# Nanobody design review: endodeoxyribonuclease RusA

The target is the bacterial endodeoxyribonuclease RusA.

Target sequence: MSMIDMIELTMPWPPRVLLPNVKSHWAVKARAVKQYREACYFQALEQGARGWTEDGLISFHLVFYPPDKRVRDDDGMISAFKHGRDGIADALKINDHRFRTTFDIAPTKGGMVKVVMRGIDA

Starting nanobody, numbered sequentially along the chain: QVQLQESGGGLVEAGGSLRLSCLGSGLGSIYVKVGWFRQAPGKEREFVASIRLSSGSTNYADSVKGRFTISRDNAKNTVYLQMSSLKPEDTAVYYCAGLRPDGSAVWGQGTQVTVSS

Backbone model:
């Protein structure tokens, strides 16, 4: 059995079309949602996101590293990343309602989202 | 509708070798990374190997280190998985997938590898 009680993952920055303030045709947005979810699934699997065996709630801490100095809405970034969270949940075969999300925003560094997951004791 | 196409799967005896290919239009220029994944019946899909297309830097799952080699030919838009010392446990459908710079991924349809004891 894997002894994983903490997983640290690095995910690609969400495509701009997933931001709530970006207007696009519904088919373009739907495709981008699917593609981003699949990218985060790829990255989670590659980084060893398997073998989560604990029941209970999971701390899901996000650190956003923006790709540029553009001012961004915190709620927008979290909303865009939820499709990446779905991809991670796919890789772990767990229900995403178990996640308790927190976040920080780091200085601009090349566009990525770092994810730290840990089981929460009741 | 660009797809990645896997080929080279088949039936092979334990201890044998196979080479899988992943071909895609523009693969050598469009993707930043290509990976191989596999899924056996009733099991979760798992990572096998990946290669960064710019640098050639590789990454392998522990279960295949020393037996499998991922490589690329960017000019032919192809990534290869050379599999050696095959075991029945390697039996699975093998998928290639490509990551693009914009944060999107493309997956192939898969090729069956069956290793008989």
């Amino acid at each position: 059995m894997s002894m994983i009680d903490m997983i640290e993952l690095t995910m690609p920055w969400p495509p701009r079309v997933l931001l709530p303030n970006v207007k696009s045709h519904w088919a373009v947005k739907a495709r981008a949602v699917k593609q981003y979810r699949e990218a985060c699934y790829f990255q989670a699997l590659e980084q060893g996101a398997r073998g989560w065996t604990e029941d209970g709630l999971i701390s899901f801490h996000l650190v956003f590293y923006p790709p540029d100095k553009r001012v961004r809405d915190d709620d927008g970034m979290i909303s865009a990343f939820k499709h990446g969270r779905d991809g991670i949940a796919d890789a772990l075969k767990i229900n995403d309602h178990r996640f308790r999300t927190t976040f920080d925003i780091a200085p601009t560094k090349g566009g990525m989202v770092k994810v730290v997951m840990r089981g929460i004791d009741a | 509708q660009v797809q990645l196409q896997e080929s080279g799967g088949g039936l092979v005896e334990a201890g044998g070798s196979l080479r899988l290919s992943c071909l895609g239009s523009g693969l050598g220029s469009i993707y930043v990374k290509v990976g191989w994944f596999r899924q056996a019946p009733g099991k979760e899909r798992e990572f096998v190997a990946s290669i960064r297309l710019s640098s050639g830097s590789t990454n392998y799952a522990d279960s295949v280190k020393g037996r499998f080699t991922i490589s690329r030919d960017n000019a032919k838009n192809t990534v290869y998985l050379q599999m050696s010392s095959l075991k029945p446990e390697d039996t699975a459908v093998y998928y290639c997938a490509g990551l693009r710079p914009d944060g999107s991924a493309v997956w192939g349809q898969g090729t069956q590898v069956t290793v008989s004891s």

All structures and binding effects here are computed predictions, not measurements.

## The binding loops and the target's helical face

After L99R, the binder is predicted to hold on to the target far more loosely than the running best, here the starting design, does. Leu99 in CDR3 packs against the target's Ala39, Phe42 and Gln43, whereas the arginine mutant has no reliable docked structure. A long, charged side chain is probably a poor match for this largely nonpolar patch.

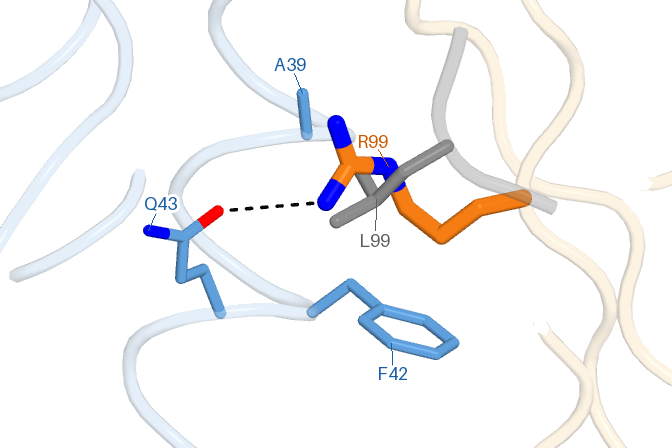
L99R beside the target's Ala39, Phe42 and Gln43, with the old side chain in gray, the new one in orange and target residues in blue. Throughout, dashed lines are the polar contacts of just the one model drawn; a bond that most other predictions lack is treated as absent in the text.

Together, S50Y and A97M strongly disfavor predicted binding. Ser50 in CDR2 hydrogen-bonds to the target's Glu46, and Ala97 in CDR3 rests against its Phe42. The mutant cannot be placed on the target with confidence. Both swaps add bulk where a small residue already reaches the target, so crowding is plausible, though either could be responsible.

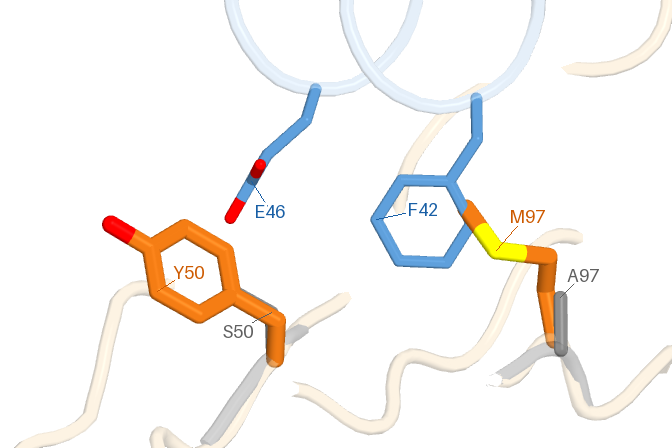
S50Y and A97M near the target's Phe42 and Glu46, with the mutant laid onto the earlier design's pose.

In comparison to the running best, the binder carrying G28I and I30T shows a predicted gain in affinity. Neither CDR1 position makes a lasting contact with the target, before or after. Elsewhere, the binder's Lys33 gains a hydrogen bond to the target's Gln43, and its Ser50 now packs against the target's Glu46. The effect may come through the shape of CDR1, but the swaps cannot be credited separately. Both carry forward in the new running best.

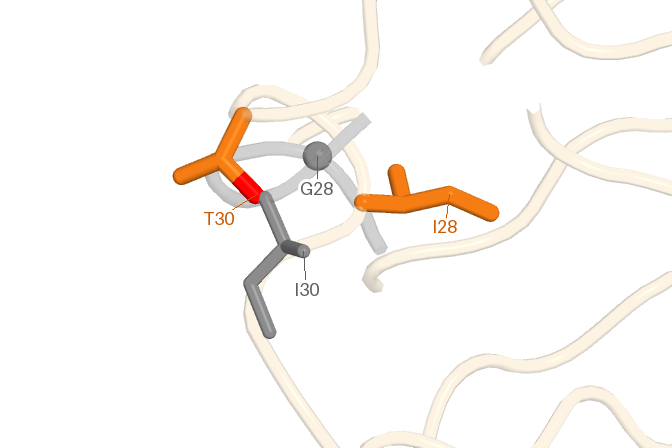
G28I and I30T, with no target residue close enough to be drawn.

The mutant with G103F and A105N is expected to bind less tightly than the running best. In CDR3, Gly103 only grazes the target, while Phe103 packs against its Pro12, Pro15, Gln35 and Ala39. Asn105 keeps Ala105's packing on the target's Glu38 and hydrogen-bonds to that residue's backbone, but gives up the packing on Ala39 and a backbone-to-backbone bond with Gln35.

The binder's Glu44 gains a hydrogen bond to the backbone of the target's Gly51. However, the binder's Lys33, Arg45 and Trp107 lose contact with the target's Gln43, Tyr41 and Glu38, respectively. The new local contacts seem to come at the cost of the wider fit.

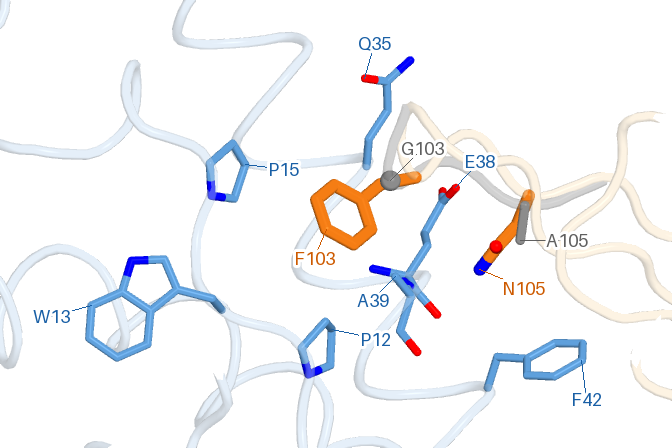
G103F and A105N near the target's Pro12, Pro15, Gln35, Glu38 and Ala39, with the old binder laid onto the new pose.

Predicted binding with G98R and L99F worsens sharply. The binder's Gly98 lies just within reach of the target's Phe42, and Leu99 covers that ring along with Ala39 and Gln43. No dependable arrangement of the complex emerges for the mutant. There may be too little room for these larger side chains, though their effects are not separated.

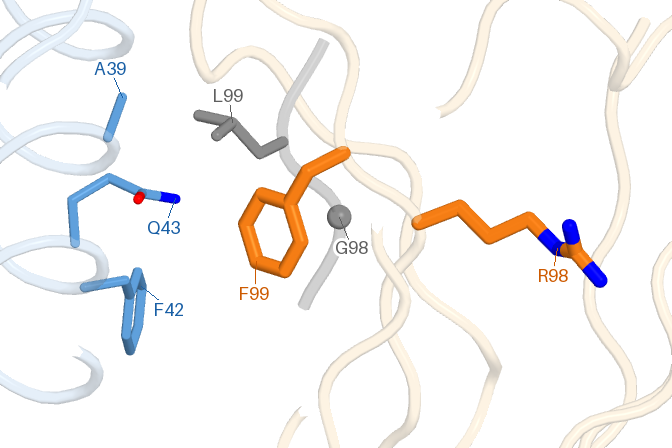
G98R and L99F beside the target's Ala39, Phe42 and Gln43.

After L99I, the binder is predicted to grip the target more loosely than the running best does. Ile99 keeps the contact with the target's Phe42 but lets go of Ala39 and Gln43. The binder also loses Lys33's bond to the target's Gln43, Ser50's packing on its Glu46 and Ala105's backbone bond with its Gln35. Isoleucine branches closer to the backbone than leucine, which may limit its reach in this design.

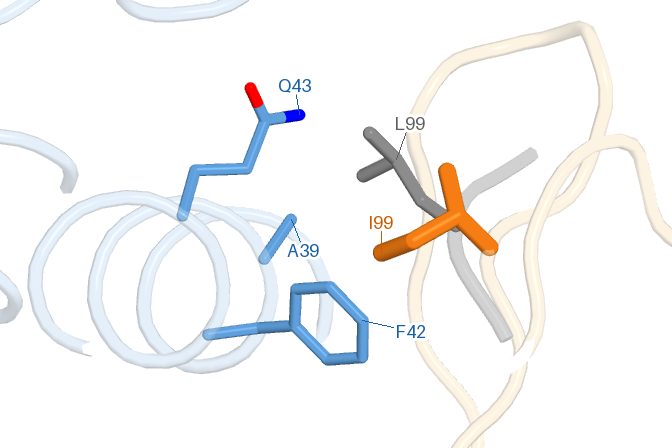
L99I beside the target's Ala39, Phe42 and Gln43.

## The CDR3 tip and the CDR1 region

D102P in CDR3 favors predicted binding. Asp102 only brushes the target's Trp13 and Pro15, whereas Pro102 packs against Pro15. A nonpolar ring probably suits that neighbor better than a carboxylate does, and proline may also stiffen the binder's loop. The binder's Glu44 gains the bond to the target's Gly51 backbone, while Lys33's bond to the target's Gln43 and Ser50's packing on its Glu46 disappear. D102P joins G28I and I30T in the running best.

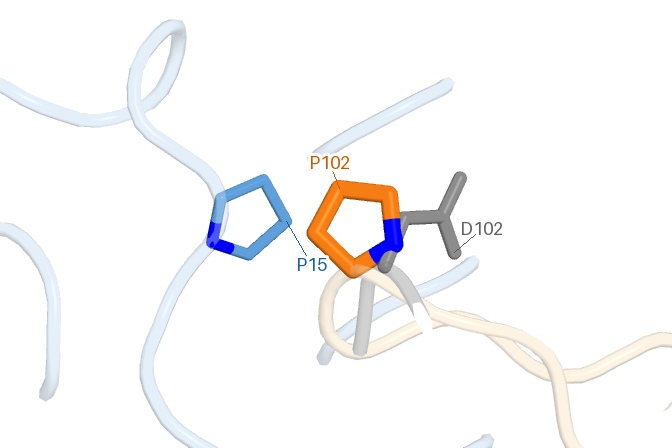
D102P beside the target's Pro15.

In comparison to the running best, the binder carrying V32D and V34M shows essentially no change in predicted affinity. In CDR1, position 32 makes no lasting target contact as valine or aspartate, and position 34 only skims the target's Phe42 as valine or methionine. The binder's Glu44 loses its bond to the target's Gly51 at no evident cost. Neither swap is kept.

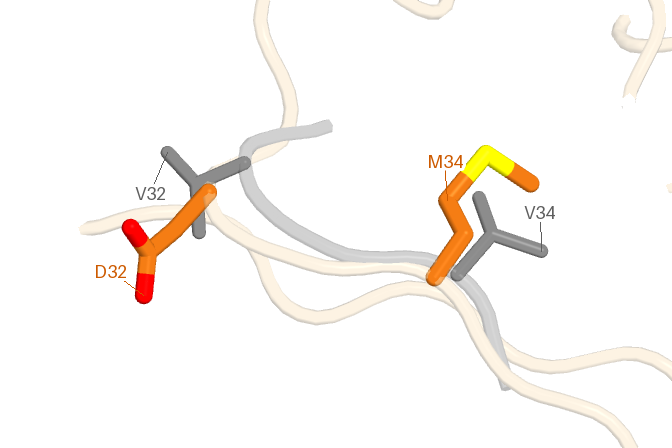
V32D and V34M, with no target residue near enough to be drawn.

The G35V mutant is expected to bind less tightly than the running best. The binder's Gly35 lightly touches the target's Phe42, yet the larger valine makes no stable target contact. The binder's Lys33 and Leu99 both come off Phe42, and its Glu44 loses the bond to the target's Gly51. In exchange, the binder's Ala105 reaches Phe42, Lys33 bonds to the target's Gln43, and Gly103 forms a backbone bond with the target's Trp13. Glycine probably leaves space that lets its neighbors settle around the Phe42 ring.

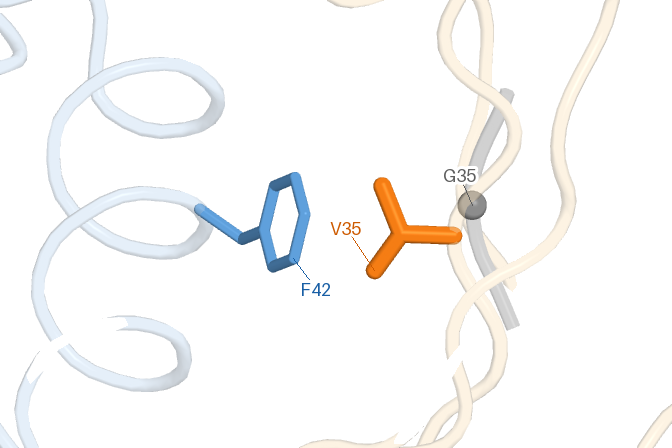
G35V near the target's Phe42.

Binding with G103I and S104W is predicted to worsen greatly. The binder's Gly103 lies lightly against the target's Pro12, Trp13, Pro15, Gln35, Tyr36 and Ala39, while Ser104 packs on Gln35. The mutant yields no trustworthy model of the complex. This part of CDR3 may sit too close to the target for bulky side chains, although the pair does not show which swap matters more.

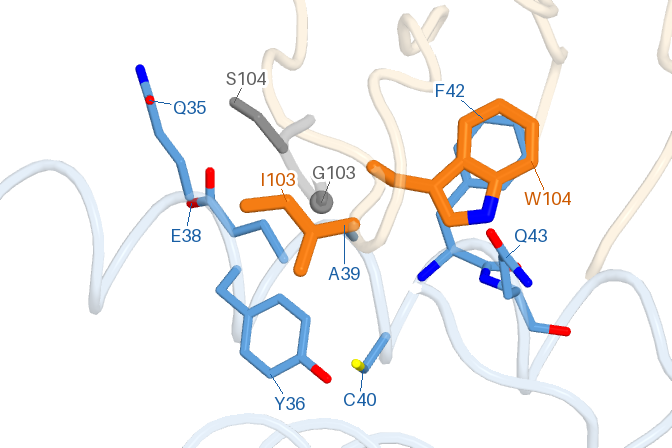
G103I and S104W near the target's Gln35, Tyr36, Glu38 and Ala39, with the mutant laid onto the earlier design's pose.

After V34M and S55D, the binder is predicted to hold on about as tightly as the running best does. Met34, like the valine, makes only glancing contact with the target's Phe42. Position 55 in CDR2 has no persistent target contact as serine or aspartate, so the added charge has no obvious partner. The bond from the binder's Glu44 to the target's Gly51 again drops out, and the running best is unchanged.

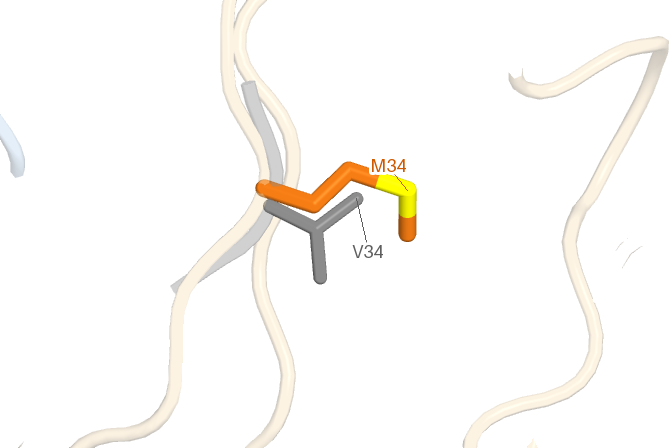
V34M, with no target residue close enough to be drawn.

## CDR3 from base to tip

A97L at the base of CDR3 disfavors predicted binding. Leucine packs on the target's Phe42 just as alanine does, but the binder's framework Arg45 loses its packing on the target's Tyr41 and Leu45, and its Glu44 loses the bond to Gly51. New contacts from the binder's Lys33, Phe47 and Gly103 to the target's Gln43, Leu45 and Trp13, respectively, do not compensate. The longer side chain may prop the framework away from the helix.

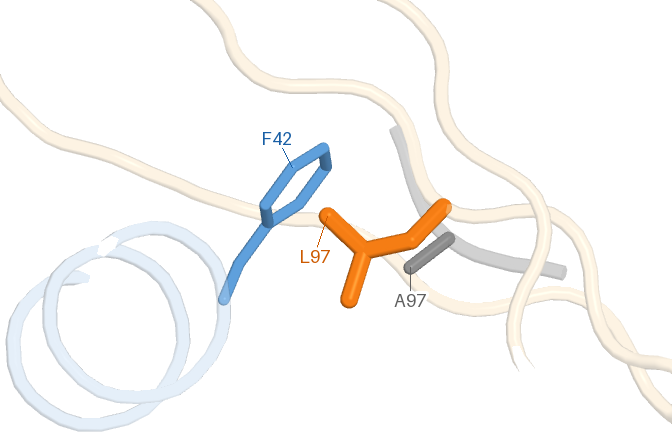
A97L against the target's Phe42.

In comparison to the running best, the binder carrying A97N shows a predicted loss of affinity. Asn97 still meets the target's Phe42, but the binder's Trp107 comes off that ring, its Arg45 leaves the target's Leu45, and its Glu44 releases Gly51. The bonds to the target's Gln43 and Trp13 appear as they do with leucine. Since polar and nonpolar replacements both fare worse, size is the likelier problem.

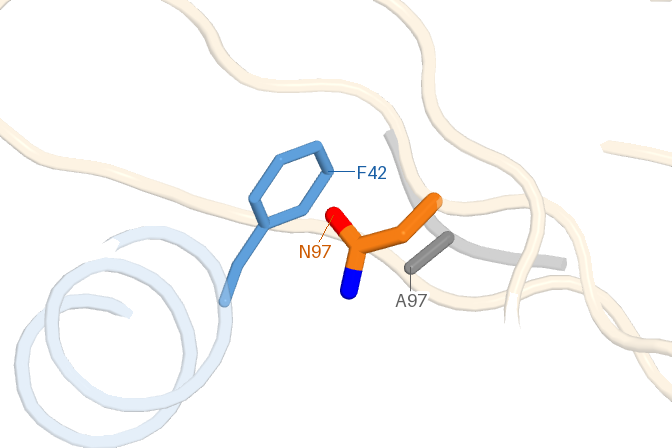
A97N against the target's Phe42.

The G103M mutant is expected to bind far less tightly than the running best. Met103 packs on the target's Pro15, where glycine lies lightly along both the loop around Trp13 and the helix around Tyr36. That added contact does not explain the large drop. The binder's loop may need glycine's small size or backbone freedom, which would also fit the weaker predictions for the mutants containing Phe103 and Ile103.

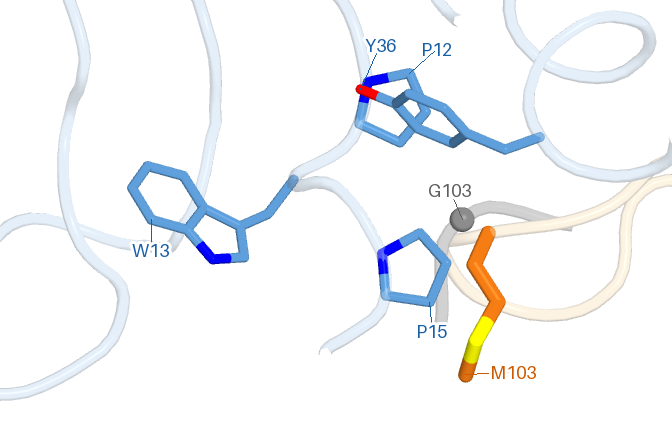
G103M near the target's Pro12, Trp13, Pro15 and Tyr36.

## Around the target's Phe42 and Glu46

Predicted binding with K33R holds. In CDR1, arginine does what lysine does, packing against the target's Phe42 and Glu46 and forming a salt bridge with Glu46. Both offer a long aliphatic stem ending in a positive charge, which suits an aromatic ring next to an acid. The binder's Phe47 gains packing on the target's Leu45 without clear benefit, and Lys33 stays.

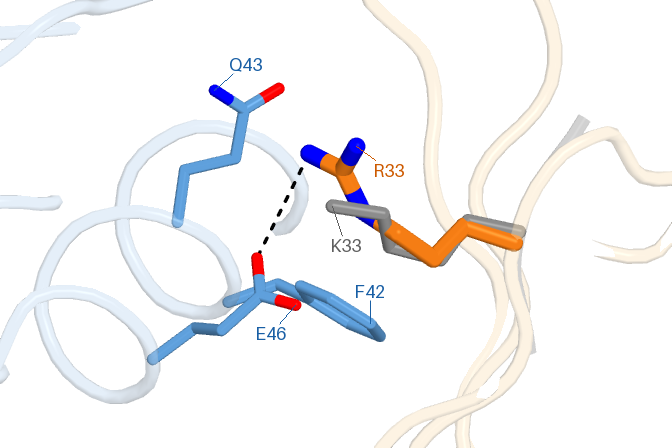
K33R beside the target's Phe42, Gln43 and Glu46.

After K33Y and L99F, the binder is predicted to hold on far more loosely than the running best does. Tyrosine cannot reproduce Lys33's salt bridge to the target's Glu46, and phenylalanine puts a rigid ring where Leu99 fits against the target's Ala39, Phe42 and Gln43. The mutant's position on the target is left uncertain. Both mutants containing L99F fare much worse, but neither tests it alone.

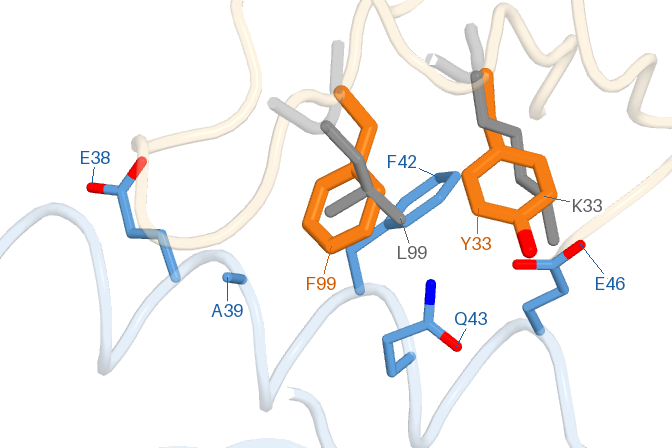
K33Y and L99F near the target's Ala39, Phe42, Gln43 and Glu46.

L99I, now in the design containing Pro102, has a roughly neutral influence on predicted binding. This time isoleucine keeps the target's Ala39 as well as Phe42, giving up Gln43, while the binder's Glu44 loses its bond to the target's Gly51. Retaining Ala39 may be why the swap is better tolerated than before, so its cost appears to depend on the surrounding loop. Leu99 stays.

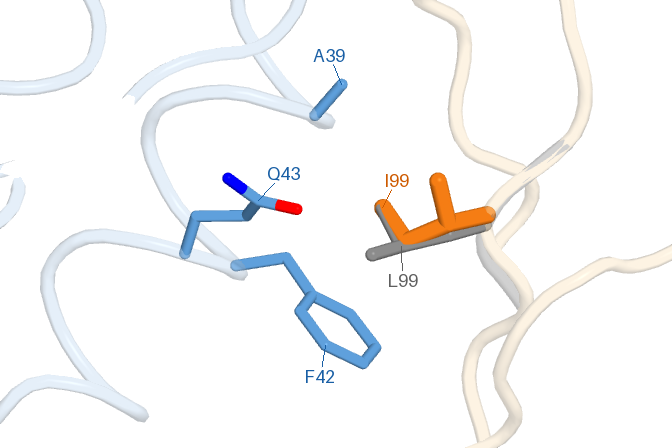
L99I next to the target's Ala39, Phe42 and Gln43.

In comparison to the running best, the binder carrying N59H and V106S shows about the same predicted affinity. Position 59 in CDR2 hardly reaches the target's Glu46 as asparagine or histidine, and position 106 in CDR3 has no regular target contact as valine or serine. With the interface contacts unchanged, neither swap is carried forward.

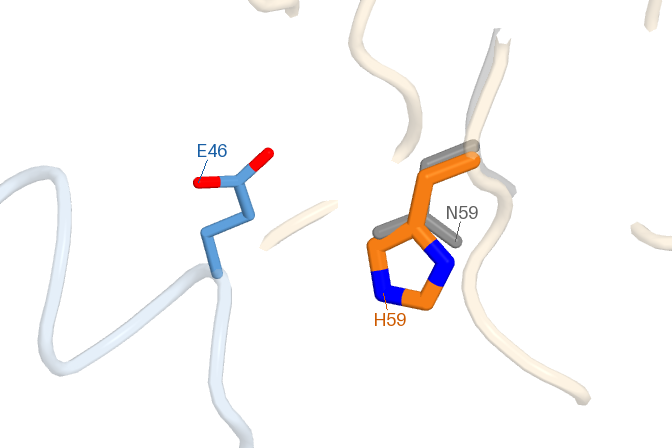
N59H near the target's Glu46.

## What RusA wants from a binder

The best design overall carries G28I, I30T and D102P. Its interface is modelled with confidence, and it is predicted to bind far better than the starting nanobody.

Final sequence: QVQLQESGGGLVEAGGSLRLSCLGSGLISTYVKVGWFRQAPGKEREFVASIRLSSGSTNYADSVKGRFTISRDNAKNTVYLQMSSLKPEDTAVYYCAGLRPPGSAVWGQGTQVTVSS

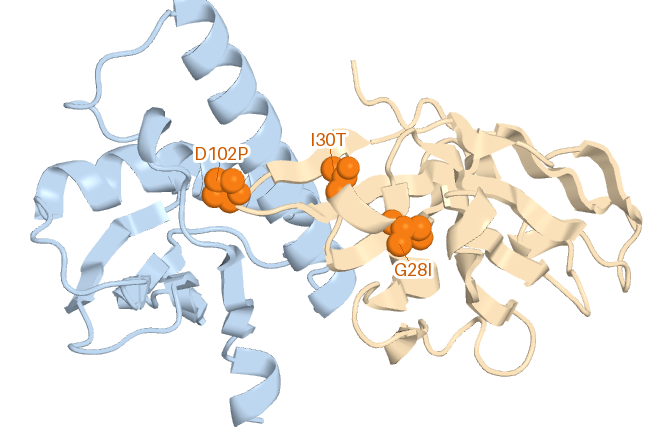
The whole final complex, with the target in pale blue, the binder in pale orange and side chains that differ from the start as orange spheres.

The predictions favor a close, largely nonpolar fit around the target's Phe42, supplied by the binder's Lys33, Phe37, Ala97, Leu99 and Trp107. The binder's Phe37 and Arg45 cover the target's Leu45, while Arg45 and Trp107 meet its Tyr41. Leucine is the safest choice at binder position 99, with isoleucine tolerated in only one background. The target's Glu46 is well served by lysine or arginine at binder position 33, a hydrogen bond from Ser50 and packing from Phe47.

Toward the CDR3 tip, the predictions favor proline at 102 against the target's Pro15, with small residues at 104 and 105 along the target's Gln35, Glu38 and Ala39. The CDR1 pair Ile28 and Thr30 is worth keeping, although its benefit appears indirect.

The modelled results argue against enlarging the binder's Gly35, Ala97 or Gly103, putting arginine at 99, or adding bulky pairs of residues against the helix. The paired swaps tried at binder positions 32, 34, 55, 59 and 106 offer little. Hydrogen bonds to the target's Gln43, Gly51 or Trp13 are poor guides on their own, since each also appears in mutants with weaker predicted binding.